Scientist: The target is a B-like cyclin from a Pentapetalae flowering plant, possibly just one domain of it, and the binder is a 77-residue minibinder.

Target sequence: MAANFWTSSHYKQLLDQEEVDMVHPLDKEKGITLEDFKIIKTQMTIYIGILAQQVKVRQRVVATAVAYMRRVYTRKSMSEYDPRLAAPTCLYLASKAEESTVQARVISFYIKKLYSDEKYRYEIKEIFEMEVKILEALNFYLVVFHPYRSLPQ

Starting binder: DLEELYEQVKIFGMILYNLIKTKLSKEIGYLDKLEKAMEKTFDQIDEKLKDKNIKEYKIMQKVKKILFKRLYEIKNQ

A model of the two together, with the target as the first chain:
Amino acid sequence: MAANFWTSSHYKQLLDQEEVDMVHPLDKEKGITLEDFKIIKTQMTIYIGILAQQVKVRQRVVATAVAYMRRVYTRKSMSEYDPRLAAPTCLYLASKAEESTVQARVISFYIKKLYSDEKYRYEIKEIFEMEVKILEALNFYLVVFHPYRSLPQ
Amino acid sequence: DLEELYEQVKIFGMILYNLIKTKLSKEIGYLDKLEKAMEKTFDQIDEKLKDKNIKEYKIMQKVKKILFKRLYEIKNQ
């Protein structure tokens, strides 16, 4: 029994999760620590949640968007995939994958509303360009398993 | 499972539709990766349906032909 656990797919998955919490070399070069990396992912999760509440998507869409974000950063840097743009793009992509589609214009509107007094703005074209990058980073596999599959809403 | 594979096929349809609509960059490597993902998914569907559910198998073969035709059209633009 114990030997089977150590050779099982669960053990290999545990080892892979340890590797997932590593800072990408490109982010290390910019001074991002492991603590910074974890904080940024938490902030991205909160940001996705805030946007999702504004566009009124189901919690399932939020969970899927967060899963995409986490999967992207297992192999990709935050330098290549700017969290401020990647987070709303994950939400946009998740809305389509969960058949609760939100228009890119709607998401862009609420981003601008959230950052109304900020010096940095995102346009719809940047969302589409980031979507292409995220799809490639996810190897085009967007199905996410949820604990309560097919929950009615 | 088969339900997840069907959901992934719907996602491939959405991806292909968006590539046609937005006319975004179609690097050779990008489309090749998409093609491989589609092949892997349909190979798994074929294995689960062939000789077990001929009606659904035939439907999915039609879907497969449609999606690969769209991919090929995008590659040849």
């Amino acid at each position: 029994m114990a030997a089977n656990f150590w050779t099982s797919s669960h053990y290999k998955q545990l080892l892979d999760q340890e590797e997932v919490d590593m800072v990408h070399p490109l982010d290390k070069e910019k001074g991002i620590t492991l603590e910074d990396f974890k904080i940024i992912k938490t902030q991205m999760t909160i940001y996705i949640g805030i946007l999702a509440q504004q566009v009124k998507v189901r919690q399932r869409v939020v969970a899927t968007a967060v899963a995409y974000m986490r999967r992207v950063y297992t192999r990709k840097s935050m330098s290549e995939y700017d969290p401020r743009l990647a987070a709303p793009t994950c939400l946009y992509l998740a809305s389509k994958a969960e058949e609760s589609t939100v228009q890119a214009r709607v998401i862009s509107f609420y981003i601008k509303k959230l950052y109304s007094d900020e010096k940095y703005r995102y346009e719809i074209k940047e969302i589409f360009e980031m979507e292409v990058k995220i799809l490639e980073a996810l190897n085009f596999y967007l199905v996410v398993f949820h604990p309560y599959r097919s929950l009615p809403q | 499972d088969l339900e997840e594979l069907y959901e992934q096929v719907k996602i491939f349809g959405m991806i292909l539709y968006n590539l046609i609509k937005t006319k975004l960059s179609k690097e050779i490597g990008y489309l090749d990766k998409l093609e491989k993902a589609m092949e892997k998914t349909f190979d798994q569907i074929d294995e689960k349906l062939k000789d077990k559910n001929i009606k659904e198998y035939k439907i999915m073969q039609k879907v497969k032909k449609i999606l690969f035709k769209r991919l090929y059209e995008i590659k040849n633009q």

Where do they meet?

Colleague: Two binder helices and their connecting loop cover target helices bearing K96, V132, L135 and E136, plus a target loop running from N139 to F145. All structures and effects on binding here are computational predictions, not measurements.

Scientist: Each mutant builds on the current lead, initially the starting binder. Binder E4, in the first helix, grazes target V143 and F145. Would E4V be a stronger or weaker candidate?

Colleague: Neither; it is predicted to be equivalent, so the lead stands. Valine only brushes V143, suggesting that the charge matters little here.

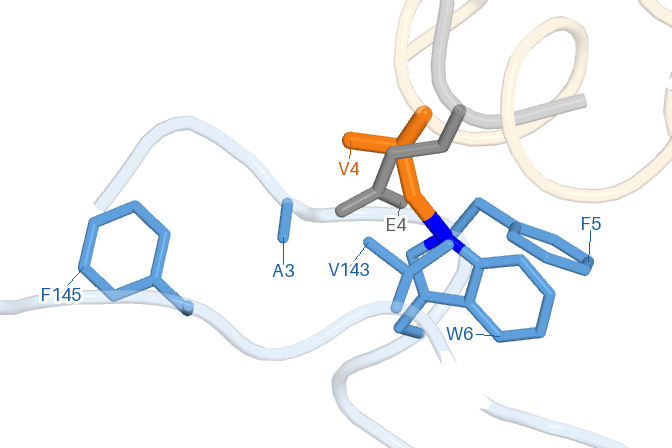
E4V beside target V143 and F145, with the old side chain gray, the new one orange and target residues blue. In every panel, a dashed line is a polar contact in that particular model; only those that persist from model to model count as bonds in the text.

Scientist: In the binder's second helix, Y30 rests on target V132, E136 and F140, while A37 meets F140 and Y141, hydrogen bonding to the latter through backbone. True or false: Y30F/A37R strengthens binding.

Colleague: False; predicted binding weakens, and the mutant has no reliable placement. Arginine may crowd the target's aromatic rings, but this pair cannot separate the two mutations.

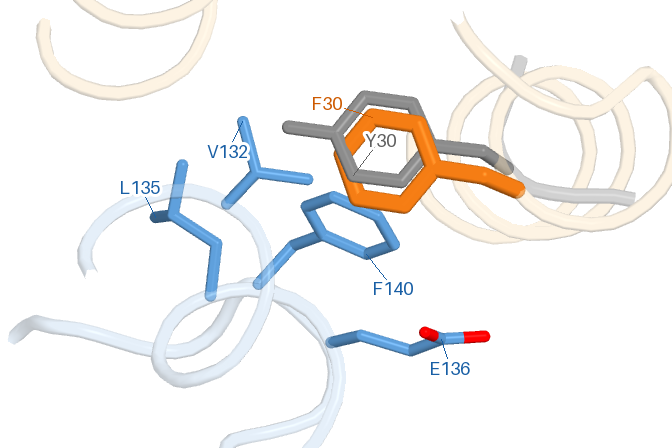
Y30F with target V132, L135, E136 and F140.

Scientist: Binder M14, midway along the first helix, lies against target K96. Does M14P make a better binder?

Colleague: No, a worse one in the prediction, with no dependable docking. Proline lacks the amide hydrogen a helix needs, so it probably distorts this one while also removing methionine's packing.

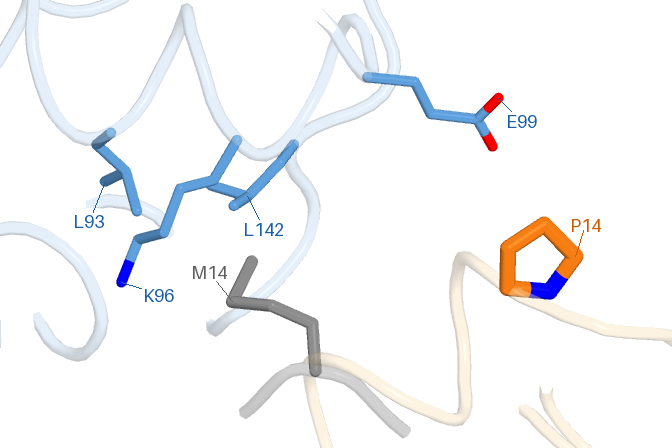
M14P, overlaid on the earlier design's pose, with target L93, K96, E99 and L142.

Scientist: In the binder's loop, L24 touches target F128 and V132, while E27 has no stable partner. Y30 sits on V132, E136 and F140. Would switching to L24F/E27Y/Y30F improve our hit?

Colleague: Yes, a predicted improvement, and it becomes the current lead. All three rings contact target V132, and F30 adds L135 while keeping E136 and F140, although F24 gives up F128. Better burial of this greasy patch is plausible, but no single mutation can take credit.

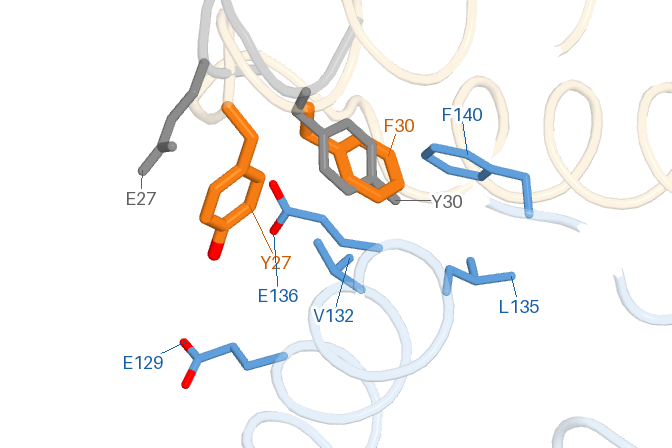
Y30F and E27Y with target E129, V132, L135, E136 and F140.

Scientist: Binder A37 now contacts just target F140. Would A37R alone be stronger or weaker?

Colleague: Weaker, the prediction says, and the binder finds no convincing position. A long, charged side chain probably cannot fit where alanine's methyl meets the ring. That could also explain the Y30F/A37R result.

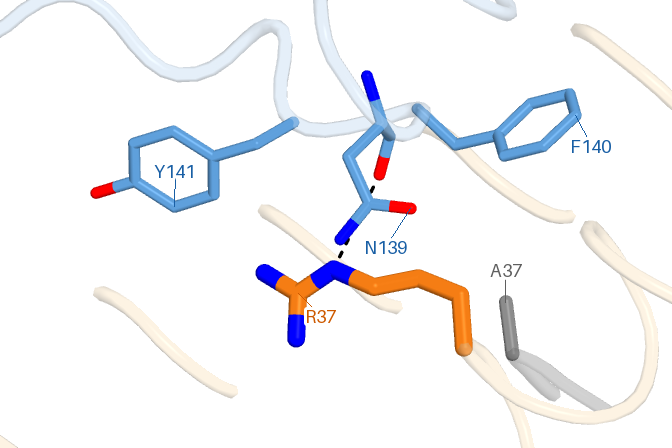
A37R with target N139, F140 and Y141.

Scientist: Binder E7, in the first helix, touches target V143 and sits near the similarly charged E99. True or false: E7R strengthens binding.

Colleague: False; predicted binding is essentially unchanged, so we keep E7. Arginine retains V143 and forms a salt bridge with target E98. Such pairs can bring little when water competes for both charges.

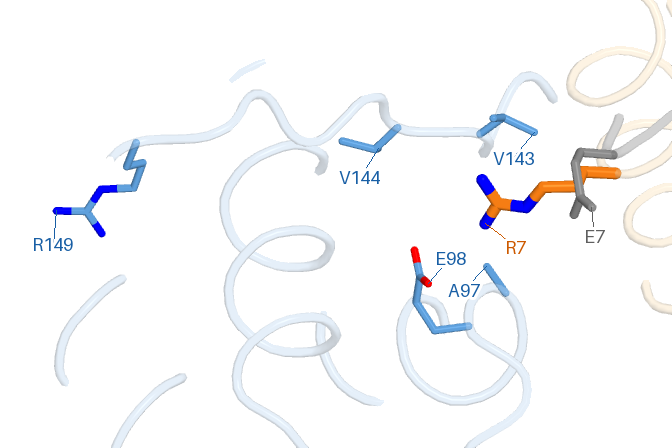
E7R with target A97, E98, V143, V144 and R149.

Scientist: Binder N18, in the first helix, leans on target K96, and A37 on F140. Does N18S/A37R make a better binder?

Colleague: No, it is predicted to be far worse, without a trustworthy pose. A37R is already harmful alone, so this says little about serine itself.

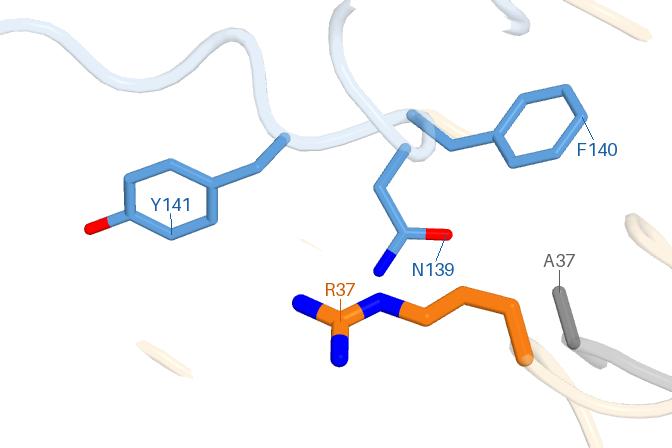
A37R near target N139, F140 and Y141.

Scientist: Binder E3, near the amino terminus, just reaches target R149. Would adopting E3L improve our hit?

Colleague: No, it's a lateral change in the prediction, and we leave it out. Leucine finds no lasting contact, so this position looks peripheral.

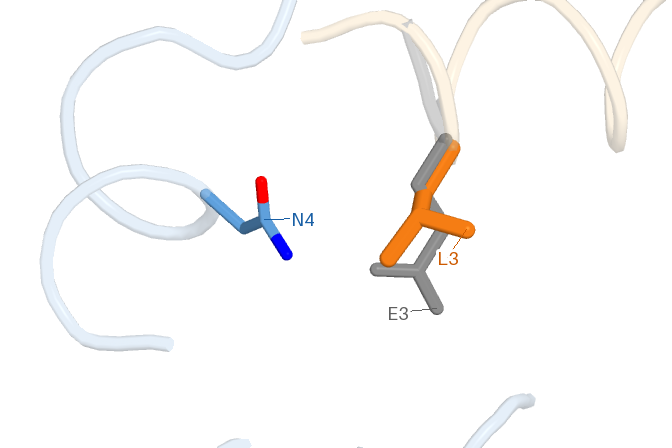
E3L near target N4, with the old binder overlaid on the new pose.

Scientist: Binder M14 contacts target K96, and F30 spans V132, L135, E136 and F140. Would M14D/F30I be stronger or weaker?

Colleague: Much weaker, by prediction, with no settled binding geometry. Aspartate is short, costly to bury and poor in helices, while isoleucine lacks the ring's reach. Either or both could be responsible.

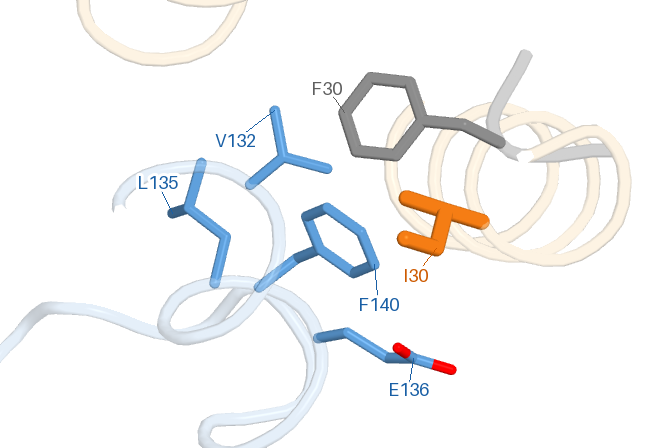
F30I with target V132, L135, E136 and F140.

Scientist: Neither G13 nor T22, in the binder's first helix, touches the target consistently. True or false: G13K/T22N strengthens binding.

Colleague: True, predicted binding improves greatly, making this the current lead. The contacts hardly explain it: K13 has no steady partner, N22 skims target F128, and binder K10 loses its salt bridge to target E99. Replacing glycine may stabilize the helix, though neither mutation is tested alone.

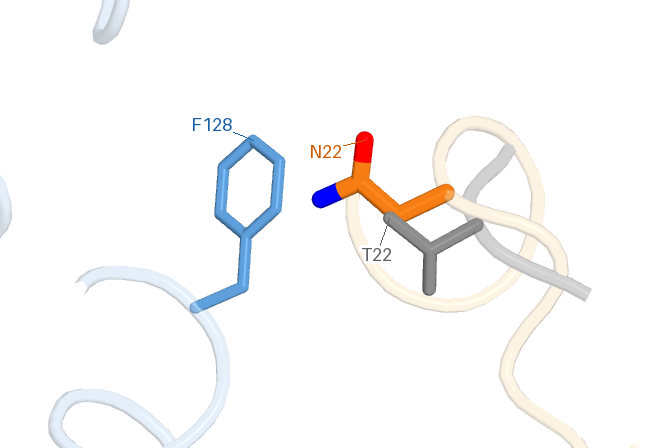
T22N beside target F128.

Scientist: Binder K10, in the first helix, now grazes target E99, N18 rests on K96, and L34, in the second helix, meets F140. Does K10Q/N18V/L34F make a better binder?

Colleague: No, a much worse one, as modelled. Q10 has no regular contact, V18 lies on target E131 instead of K96, F34 stays on F140, and binder E4 loses its packing against F145. Valine may suit these charged neighbors poorly, or phenylalanine may be too bulky; the cause is unresolved.

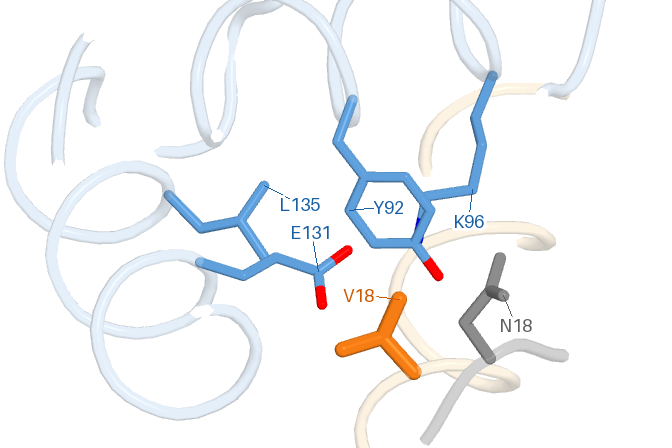
N18V with target Y92, K96, E131 and L135.

Scientist: Binder E4 lies against target F145, and E7 against V143. Would moving to E4D/E7H improve our hit?

Colleague: No, a predicted setback. D4 shifts to V143, while H7 keeps V143 and hydrogen bonds to target A97's backbone. Binder K10 regains its E99 salt bridge, and I11 adds V143. Those gains don't explain the decline; aspartate's weaker helix preference might contribute.

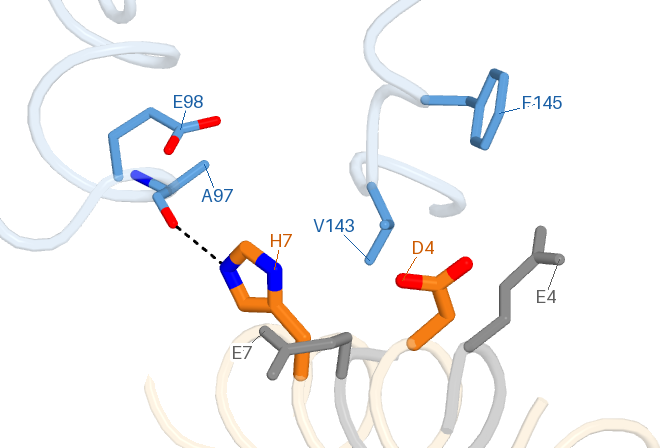
E4D and E7H with target A97, E98, V143 and F145.

Scientist: Binder E7 contacts target V143, and N22 lightly touches F128. Would E7F/N22I be stronger or weaker?

Colleague: Weaker, it seems from the prediction. F7 covers target L142 and V143, and binder K10 pairs with E99 again, but I22 loses touch with the target. Binder Q8's hydrogen bond to L142 and K33's salt bridge to E136 also disappear. The binder may sit differently, through either mutation.

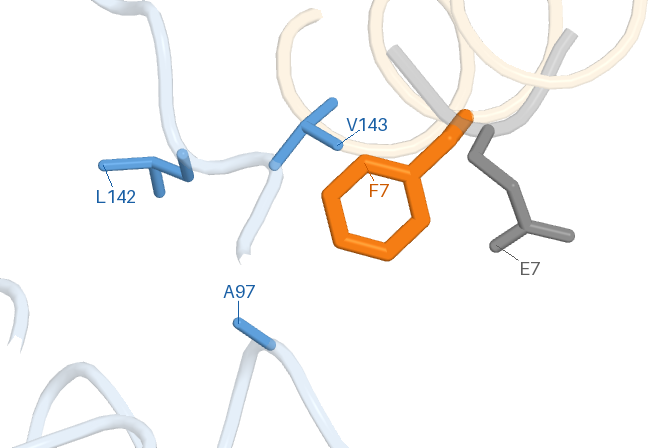
E7F with target A97, L142 and V143.

Scientist: Binder N18 still rests on target K96. True or false: N18S alone strengthens binding.

Colleague: True, predicted binding improves, and this becomes the current lead. Serine hydrogen bonds to K96, and binder N22 now settles against target F128. The smaller polar side chain probably lets the helix seat more snugly. Its earlier pairing with A37R, on an older lead, may have masked that benefit.

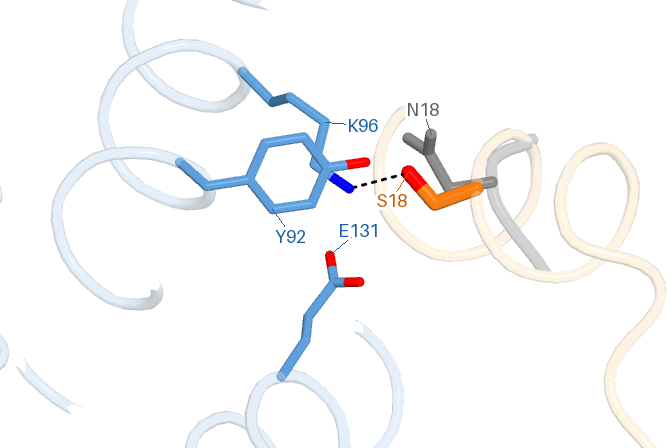
N18S with target Y92, K96 and E131.

Scientist: Binder F12, in the first helix, brushes target F140, and L34 presses against it. Does F12N/L34M make a better binder?

Colleague: No, it is predicted to be far worse. Both replacements keep similar contacts, but binder I15 and K33 lose F140, even as I11 gains target V143 and I15 gains L142. The original pair may brace the helices around F140, though their individual roles remain unclear.

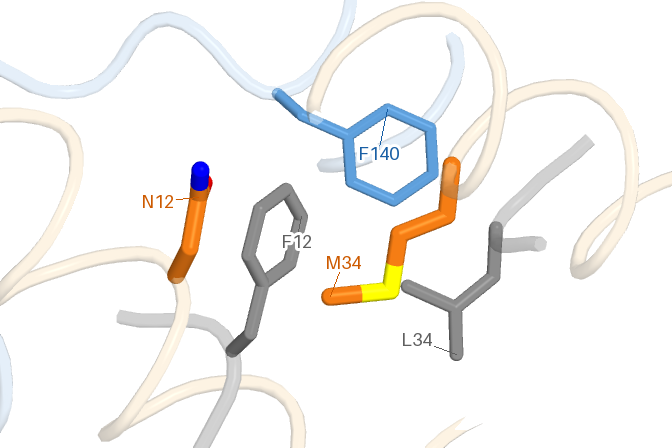
L34M and F12N around target F140.

Scientist: In the binder's first helix, Q8 hydrogen bonds to the backbone of target F140 and L142 and touches Y141 and V143. K21 has no consistent contact. Would taking Q8M/K21M improve our hit?

Colleague: No, the prediction makes it a lateral change, so the lead stays. M8 keeps Y141 and V143 without the hydrogen bonds, and M21 remains unengaged. Nonpolar packing may compensate for the lost bonds.

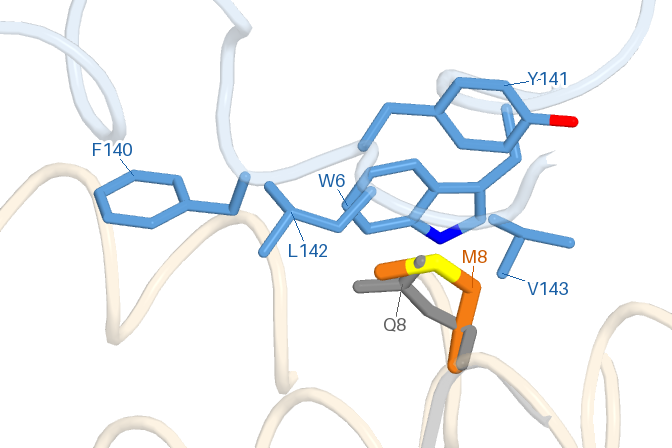
Q8M with target W6, F140, Y141, L142 and V143, the old binder overlaid on the new pose.

Scientist: Binder E4 sits against target F145. Would E4Q be stronger or weaker?

Colleague: Neither; predicted binding is about the same, and E4 stays. Glutamine keeps the F145 contact, which again suggests the charge is dispensable.

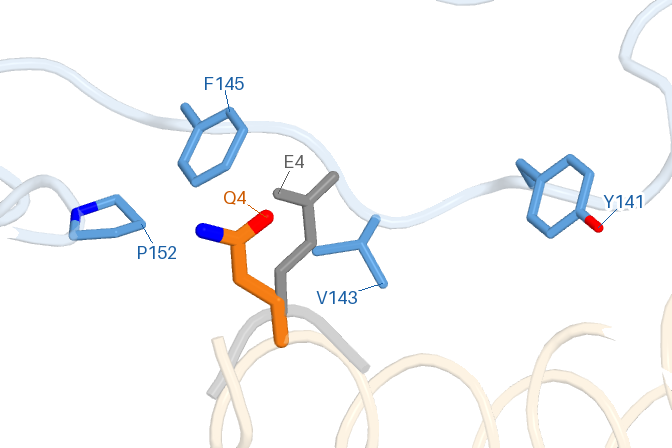
E4Q with target Y141, V143, F145 and P152.

Scientist: Which design comes out best overall?

Colleague: The one carrying G13K/N18S/T22N/L24F/E27Y/Y30F. It is predicted to bind far better than the starting design, with a confidently modelled interface.

Final binder: DLEELYEQVKIFKMILYSLIKNKFSKYIGFLDKLEKAMEKTFDQIDEKLKDKNIKEYKIMQKVKKILFKRLYEIKNQ

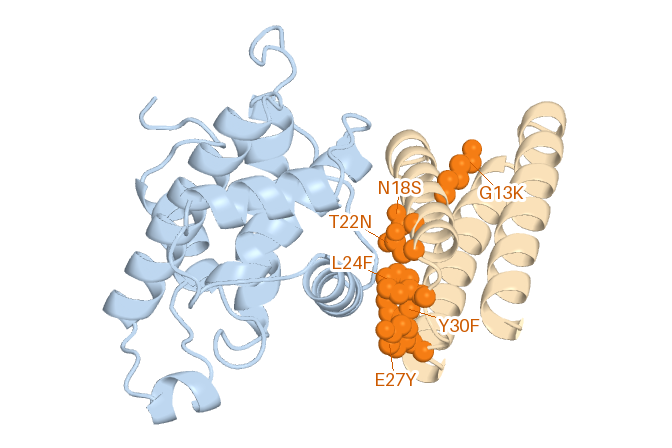
The final complex, with the target pale blue, the binder pale orange and side chains that differ from the start as orange spheres.

Scientist: So what does this target want from a binder?

Colleague: The predictions favor nonpolar coverage of target V132, L135 and F140. Binder F24 and F30 supply aromatic rings, I15 and L34 supply aliphatic packing, and A37 offers a small side chain against F140. Along the first helix, I11 covers target A97 and L142, and M14 covers K96 and A97.

Around that core, they favor a small hydrogen-bonding residue at binder position 18, facing target K96. The K13/N22 pair is worth keeping together, and binder K33 provides a salt bridge to target E136. Positions 3, 4, 7 and 8 tolerate some substitutions, without predicted gain.

They disfavor arginine at 37 and proline at 14, and urge caution over aspartate at 14 or replacing F12, F30 or L34 in the final binder, although that evidence comes from combined mutations. An extra salt bridge or hydrogen bond does not by itself mean better predicted binding.